# Substitutions in a nanobody directed at an acyl carrier protein

A phenylalanine, the only aromatic residue in the site, lies among aliphatic and acidic side chains on a largely helical surface of an acyl carrier protein from Actinomadura. This protein is the target, and the binder is a nanobody. All structures and outcomes described here come from computation, and none from measurement.

Target sequence: MEVSETQVLQGIGEIVEDIIGVPADGLTLDTHLVDDRGLDSLAMVELGFALEDRFGVEIAEENIKDLVVVRDMVGYVLDRAARVAS

Starting nanobody: QVQLVESGGGSVQAGGSLRLSCAASGNTPSIKTMGWFRQAPGKEREGVAALVPDKGLTYYADSVKGRFTVSLDNAKNTVYLQMNSLKPEDTALYYCAASEKYVVLLWMSPGKYEYWGQGTQVTVSA

Predicted structure:
Amino acid sequence: MEVSETQVLQGIGEIVEDIIGVPADGLTLDTHLVDDRGLDSLAMVELGFALEDRFGVEIAEENIKDLVVVRDMVGYVLDRAARVAS
Amino acid sequence: QVQLVESGGGSVQAGGSLRLSCAASGNTPSIKTMGWFRQAPGKEREGVAALVPDKGLTYYADSVKGRFTVSLDNAKNTVYLQMNSLKPEDTALYYCAASEKYVVLLWMSPGKYEYWGQGTQVTVSA
């Protein structure tokens, strides 16, 4: 699967909206998922599960909790996706 | 296209046990989360237990924790709910539910589940 930054960013927004049940519009690479969007540790774990499923990647649970800035999460998902494709 | 069929309901005296079964058929590999709900007359449907098998996660409502156990038989695509130490307040219509998404934060919310069985009645007499 070829994965782009735009696809991952859009995916995060859609998944966050689904998890918390409210619109997640305006999400950018500089958004802080905990401080700006209020995701708690359970929501971050669920986000990790959903990203694994959507993009076909493996994400260690301990790593996802620390990737609270969207740019860092996008970079992590892209790195993982590149490893699966090779 | 997933079909869920519950069985194992019945009448039992307080303190007794029952085991409910939920047989899944159709596109079962797409299912990520399975749950048990119940609804007593005049009340809202409430979450009882859930599991996310490939993550090894199980959840229980506080009212049933320690008395109910959810498990999966992968070979039969069947989820079980073992109900021990039953009480009259456990009397309800019990539903099996399934979701193609991982459900963690809101596992007790019926709206998170796309597929539902028709329910099996559990009646616990004093």

Residues are numbered sequentially along each chain, not by an antibody scheme. In the starting model, the phenylalanine, target Phe49, meets the binder's CDR2 and CDR3 loops, while lysines from all three CDRs pair with target carboxylates. Each mutant is made from the best design so far, the baseline, and compared with it.

## Lys32Arg/Leu105Tyr

Binder Lys32, in CDR1, forms a salt bridge with target Asp53. Leu105, in CDR3, rests on target Leu42 and makes a backbone hydrogen bond to Glu46. Tighter binding is computed for Lys32Arg/Leu105Tyr, which becomes the baseline.

The salt bridge and hydrogen bond persist, and Tyr105 exchanges Leu42 for target Ile19, Ile20, Asp40 and Ala43. The ring's broader reach plausibly helps, although this mutant does not separate the two substitutions.

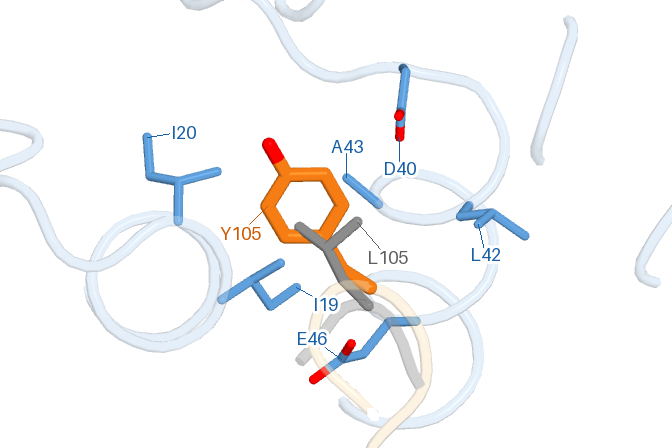
Leu105Tyr, with the old side chain in gray, the new in orange, and target Ile19, Ile20, Asp40, Leu42, Ala43 and Glu46 in blue. These views use one predicted model apiece and draw its polar contacts as dashes; the text goes by what most predictions agree on, which may be fewer bonds.

## Leu57Glu/Lys101Asp

Binder Leu57, in CDR2, lies against target Phe49, and Lys101, in CDR3, pairs with target Asp18. According to the prediction, Leu57Glu/Lys101Asp makes the binder worse at holding the target, so the baseline stands.

Glu57 still touches Phe49 but sits near target Glu61, and Asp101 has no stable partner. Charge repulsion and the lost salt bridge probably outweigh a new contact between binder Tyr59 and target Leu42.

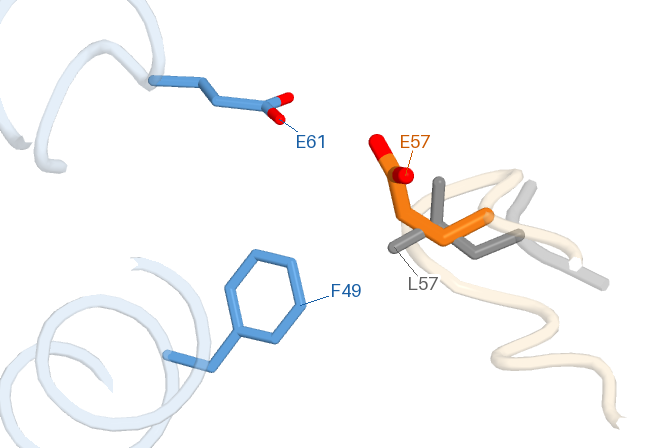
Leu57Glu beside target Phe49 and Glu61.

## Tyr102Met

Binder Tyr102, in CDR3, contacts target Phe49 and Asp53. After Tyr102Met, the nanobody is predicted to bind more loosely, and tyrosine is retained.

Methionine reaches Phe49 but not Asp53, suggesting that a flexible chain covers this patch less well than a flat ring. A new hydrogen bond from binder Lys112 to the backbone of target Ile19 apparently does not compensate.

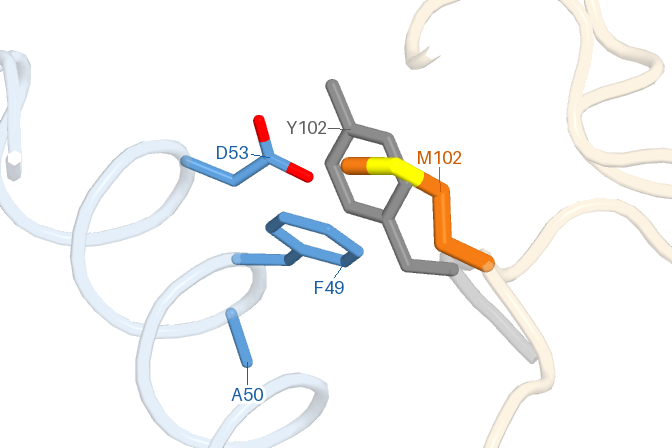
Tyr102Met with target Phe49, Ala50 and Asp53.

## Lys55Trp

Binder Lys55, in CDR2, leans on target Phe49 and forms a salt bridge with Glu52. Far weaker binding is computed for Lys55Trp, which is discarded.

The mutant cannot be placed reliably on the target. Lysine offers both a hydrocarbon stem and a charged tip, whereas tryptophan lacks the charge and may be too bulky here.

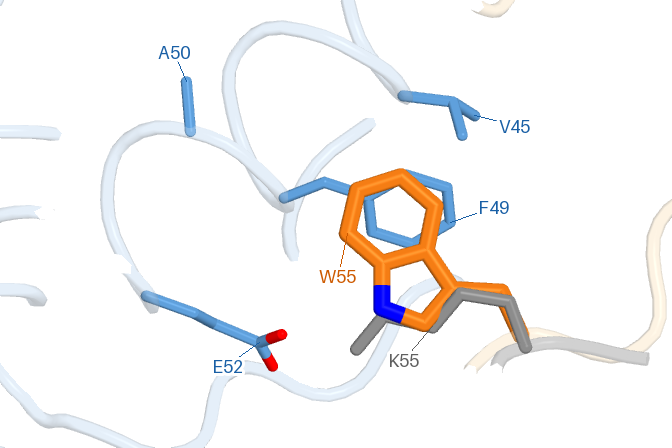
Lys55Trp laid onto the earlier design's pose, with target Val45, Phe49, Ala50 and Glu52.

## Leu57Glu/Tyr102Phe

Binder Leu57 and Tyr102 both touch target Phe49, and the tyrosine also meets Asp53. According to the prediction, Leu57Glu/Tyr102Phe leaves the binder much worse at holding the target, and neither substitution is kept.

No dependable complex emerges. Glutamate at position 57 again accompanies a loss, consistent with repulsion by an acidic surface, but removal of the tyrosine hydroxyl may also contribute.

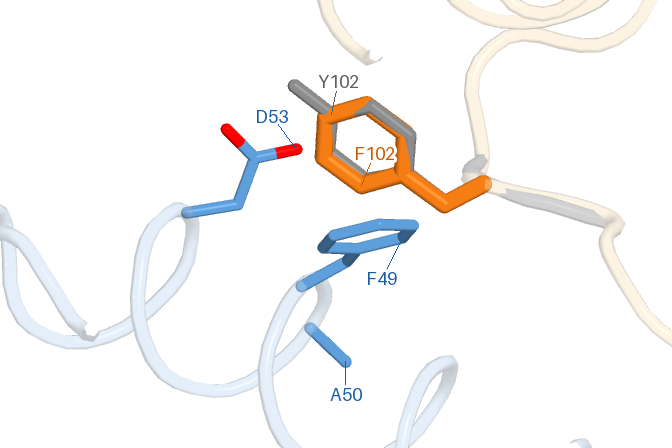
Tyr102Phe superposed on the earlier pose, with target Phe49, Ala50 and Asp53.

## Val104Leu

Binder Val104, in CDR3, sits against target Leu42, Glu46 and Phe49, with a backbone hydrogen bond to Glu46. After Val104Leu, the nanobody is expected to bind more tightly, and this mutant becomes the baseline.

Leucine preserves those contacts and adds target Val45. Its extra carbon probably lets it fill more of the nonpolar surface along the helix.

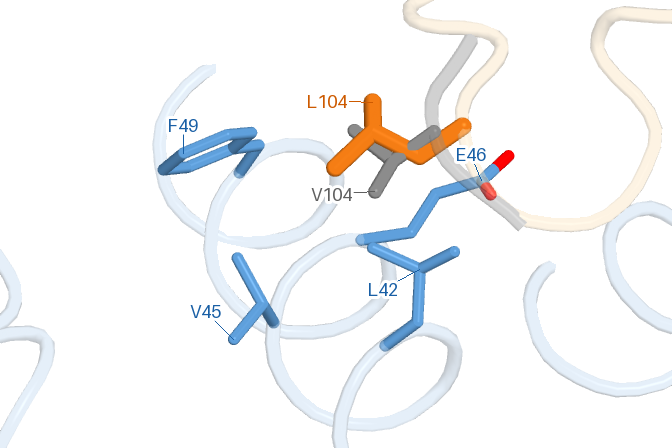
Val104Leu among target Leu42, Val45, Glu46 and Phe49.

## Leu57Ala/Lys101Met/Tyr102Asp/Leu104Ile

Binder Leu57, Tyr102 and Leu104 surround target Phe49, while Lys101 pairs with target Asp18. Computed binding is far weaker when all four are substituted, so the baseline is unchanged.

The model gives no trustworthy arrangement. Reduced packing around Phe49, a lost positive charge and a carboxylate near target Asp53 are all possible causes.

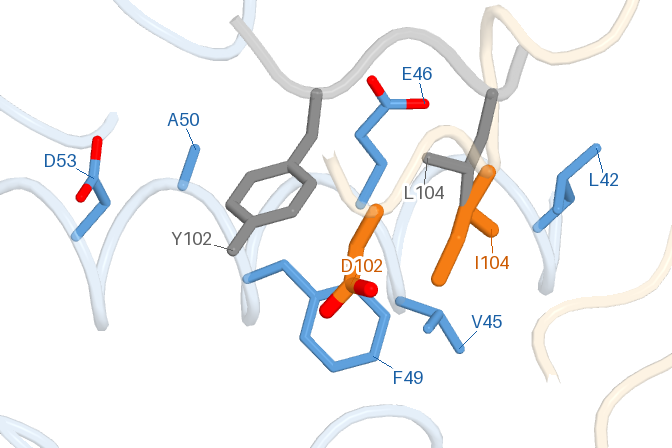
Leu104Ile and Tyr102Asp with target Leu42, Val45, Glu46, Phe49, Ala50 and Asp53.

## Lys112Arg

Binder Lys112, in CDR3, forms a salt bridge with target Asp18 and a hydrogen bond to its backbone. According to the prediction, Lys112Arg makes the binder little better or worse at holding the target, and the baseline stays.

Arginine pairs with target Glu46 instead, apparently an even exchange of acidic partners.

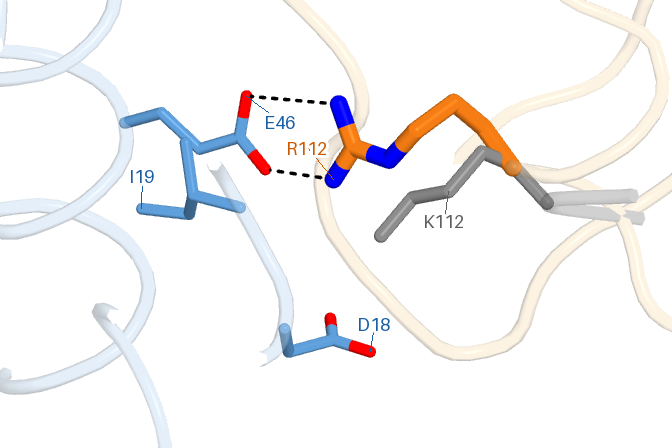
Lys112Arg with target Asp18, Ile19 and Glu46.

## Gly111Glu/Lys112Arg

Binder Gly111, in CDR3, has no persistent target contact, while neighbouring Lys112 engages target Asp18. After Gly111Glu/Lys112Arg, the nanobody is predicted to bind about as before, and the pair is not adopted.

Arg112 again turns to target Glu46, and binder Leu57 loses contact with target Phe49. Glu111 does not engage the target, which may explain why an added acid is tolerated here.

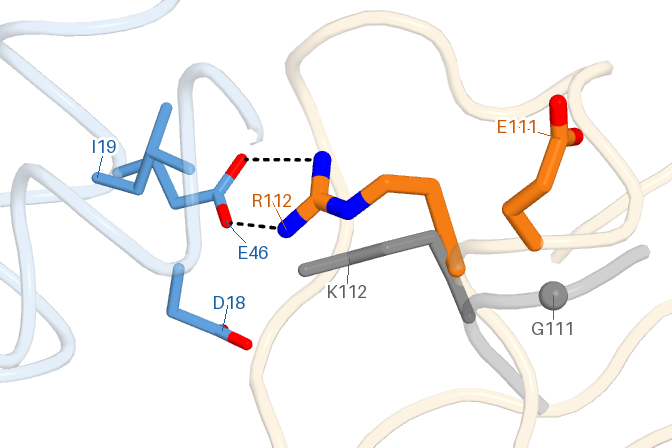
Gly111Glu and Lys112Arg, shown with target Asp18, Ile19 and Glu46.

## Arg32Tyr/Leu104Asp

Binder Arg32 pairs with target Asp53, and Leu104 covers target Leu42, Val45, Glu46 and Phe49. Much weaker binding is computed for Arg32Tyr/Leu104Asp, which is set aside.

Its position on the target is uncertain. Tyrosine cannot supply the salt bridge, and aspartate would bring a charge against nonpolar residues and close to Glu46, so either could be responsible.

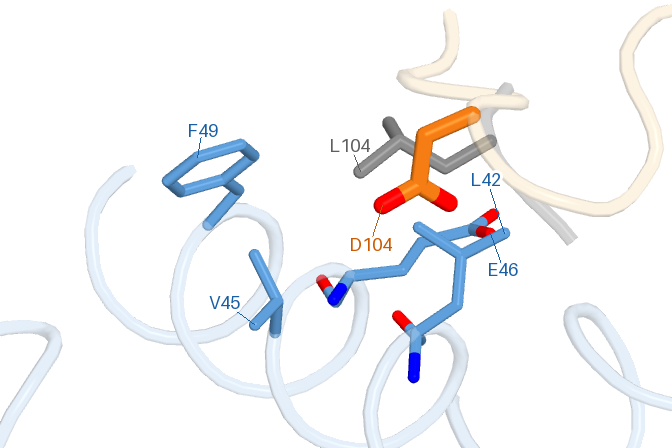
Leu104Asp laid onto the earlier pose, with target Leu42, Val45, Glu46 and Phe49.

## Tyr105Ser

Binder Tyr105 spans target Ile19, Ile20, Asp40 and Ala43. According to the prediction, Tyr105Ser weakens the binder's hold on the target, so tyrosine remains.

Serine keeps the backbone hydrogen bond to target Glu46 but otherwise touches only Leu42. This single substitution supports the inference that the large ring contributes through packing.

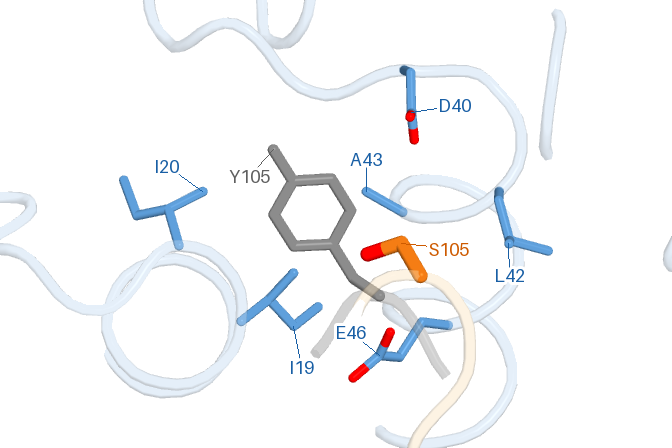
Tyr105Ser with target Ile19, Ile20, Asp40, Leu42, Ala43 and Glu46.

## Asp54Arg/Lys101Arg/Met108Ser/Lys112Arg

Binder Asp54, in CDR2, and Met108, in CDR3, lack stable target contacts, whereas Lys101 and Lys112 share target Asp18. After these four substitutions, the nanobody is predicted to bind more tightly, and all enter the baseline.

Arg101 pairs with target Asp18 and Arg112 with Glu46, while Arg54 and Ser108 find no lasting partner. A more positive net charge may suit the acidic target, but no individual substitution can be credited, and Lys112Arg alone makes little difference.

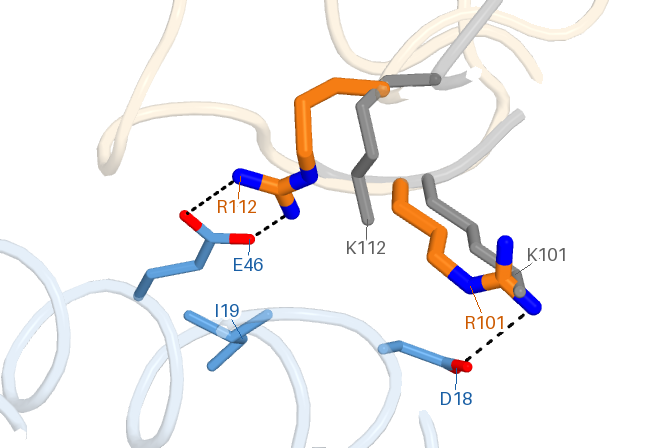
Lys101Arg and Lys112Arg with target Asp18, Ile19 and Glu46.

## Arg32Asn/Lys55Val/Tyr59Arg/Tyr105Asn

Binder Arg32 and Lys55 pair with target Asp53 and Glu52, respectively. Tyr59, in CDR2, grazes target Leu42, and Tyr105 covers the patch around target Ile19. Computed binding is far weaker for this mutant, and it is not carried forward.

No reliable binding mode is found. Removing both salt bridges together with the ring at position 105 plausibly accounts for this, while the effect of Tyr59Arg is unknown.

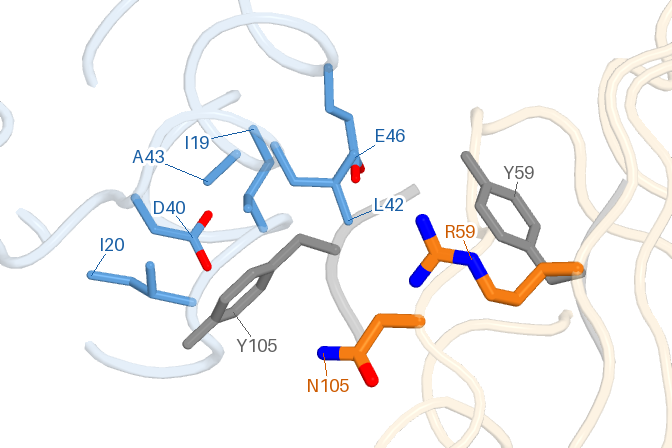
Tyr105Asn and Tyr59Arg with target Ile19, Ile20, Asp40, Leu42, Ala43 and Glu46.

## Tyr105Lys

The patch under binder Tyr105 is mostly nonpolar but includes target Asp40. According to the prediction, Tyr105Lys makes the binder far worse at holding the target, and the baseline is retained.

Lys105 forms a salt bridge with target Asp40 and touches Leu42, while binder Arg112 gains a bridge to target Asp18 and Arg32 packs against target Asp53. However, the contacts with target Ile19, Ile20 and Ala43 disappear. Binder positions 104 and 105 both lose their backbone hydrogen bonds to target Glu46, and Leu104 no longer rests against it. The new ion pairs seem unable to replace this close fit.

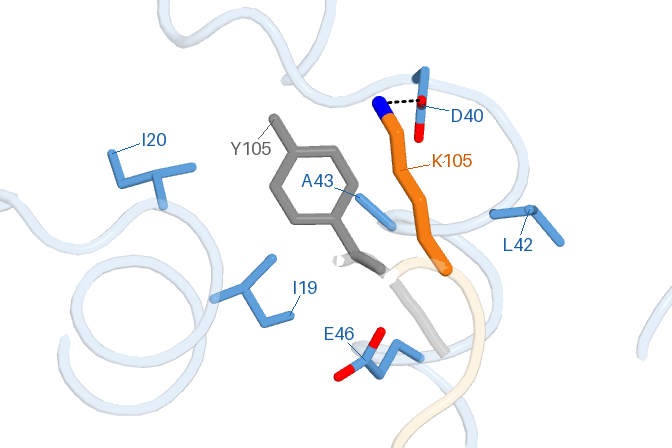
Tyr105Lys with target Ile19, Ile20, Asp40, Leu42, Ala43 and Glu46.

## Ser99Asn

Binder Ser99, in CDR3, makes no sustained contact with the target. After Ser99Asn, the nanobody is expected to bind more tightly, and the mutant becomes the baseline.

Asn99 has no stable target partner either, and binder Tyr105 loses its contact with target Ile20. The contacts do not explain the gain.

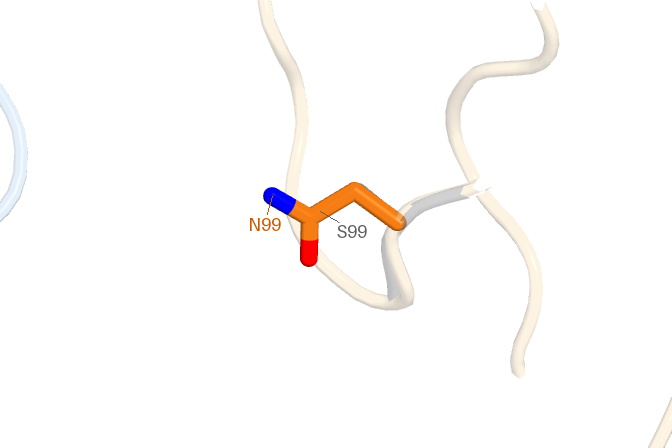
Ser99Asn, with no target residue close enough to be drawn.

## Arg32Lys/Tyr59Phe/Tyr102Leu/Leu104Phe

Binder Arg32 rests against target Asp53 and forms a salt bridge with it, while Tyr59 only brushes target Leu42. Binder Tyr102 and Leu104 together cover target Leu42, Val45, Glu46, Phe49 and Asp53. Far weaker binding is computed for Arg32Lys/Tyr59Phe/Tyr102Leu/Leu104Phe, so the baseline stands.

The modelled complex is too uncertain for new contacts to be assigned. Leucine at 102 may cover less of the helix than tyrosine, and phenylalanine at 104 may be too bulky, but the four effects cannot be separated.

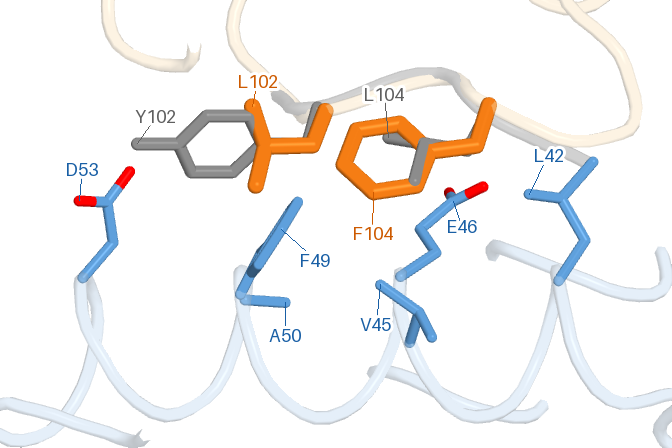
Leu104Phe and Tyr102Leu laid onto the earlier design's pose, with target Leu42, Val45, Glu46, Phe49, Ala50 and Asp53.

## The accumulated substitutions

The best design overall is Lys32Arg/Asp54Arg/Ser99Asn/Lys101Arg/Val104Leu/Leu105Tyr/Met108Ser/Lys112Arg. It is predicted to bind far better than the starting nanobody, and its interface is modelled with confidence.

Final nanobody: QVQLVESGGGSVQAGGSLRLSCAASGNTPSIRTMGWFRQAPGKEREGVAALVPRKGLTYYADSVKGRFTVSLDNAKNTVYLQMNSLKPEDTALYYCAANERYVLYLWSSPGRYEYWGQGTQVTVSA

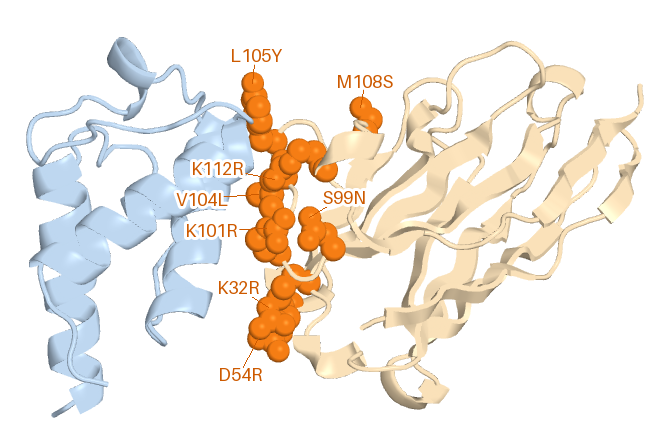
The whole final complex, with the target in pale blue, the binder in pale orange and the side chains that differ from the start as orange spheres.

The predictions favor a closely packed CDR3 at the centre of the interface. Binder position 104 suits leucine, which lies along target Leu42, Val45, Glu46 and Phe49. Position 105 suits tyrosine, which covers target Ile19, Asp40 and Ala43, and both positions make backbone hydrogen bonds to Glu46. Tyrosine is also preferred at position 102, across target Phe49 and Asp53.

Around this centre, the favored side chains are positive: binder Arg32, Lys55, Arg101 and Arg112 pair with target Asp53, Glu52, Asp18 and Glu46, respectively. Arginine is not shown to be better than lysine at any one of these positions.

The predictions argue against tryptophan at binder position 55, methionine at 102, and serine or lysine at 105. Acids at 57, 101, 102 and 104 also appear unfavorable, although that evidence comes only from combined substitutions. Positive charge appears to suit this target as long as it does not displace the nonpolar packing and backbone hydrogen bonds at the centre.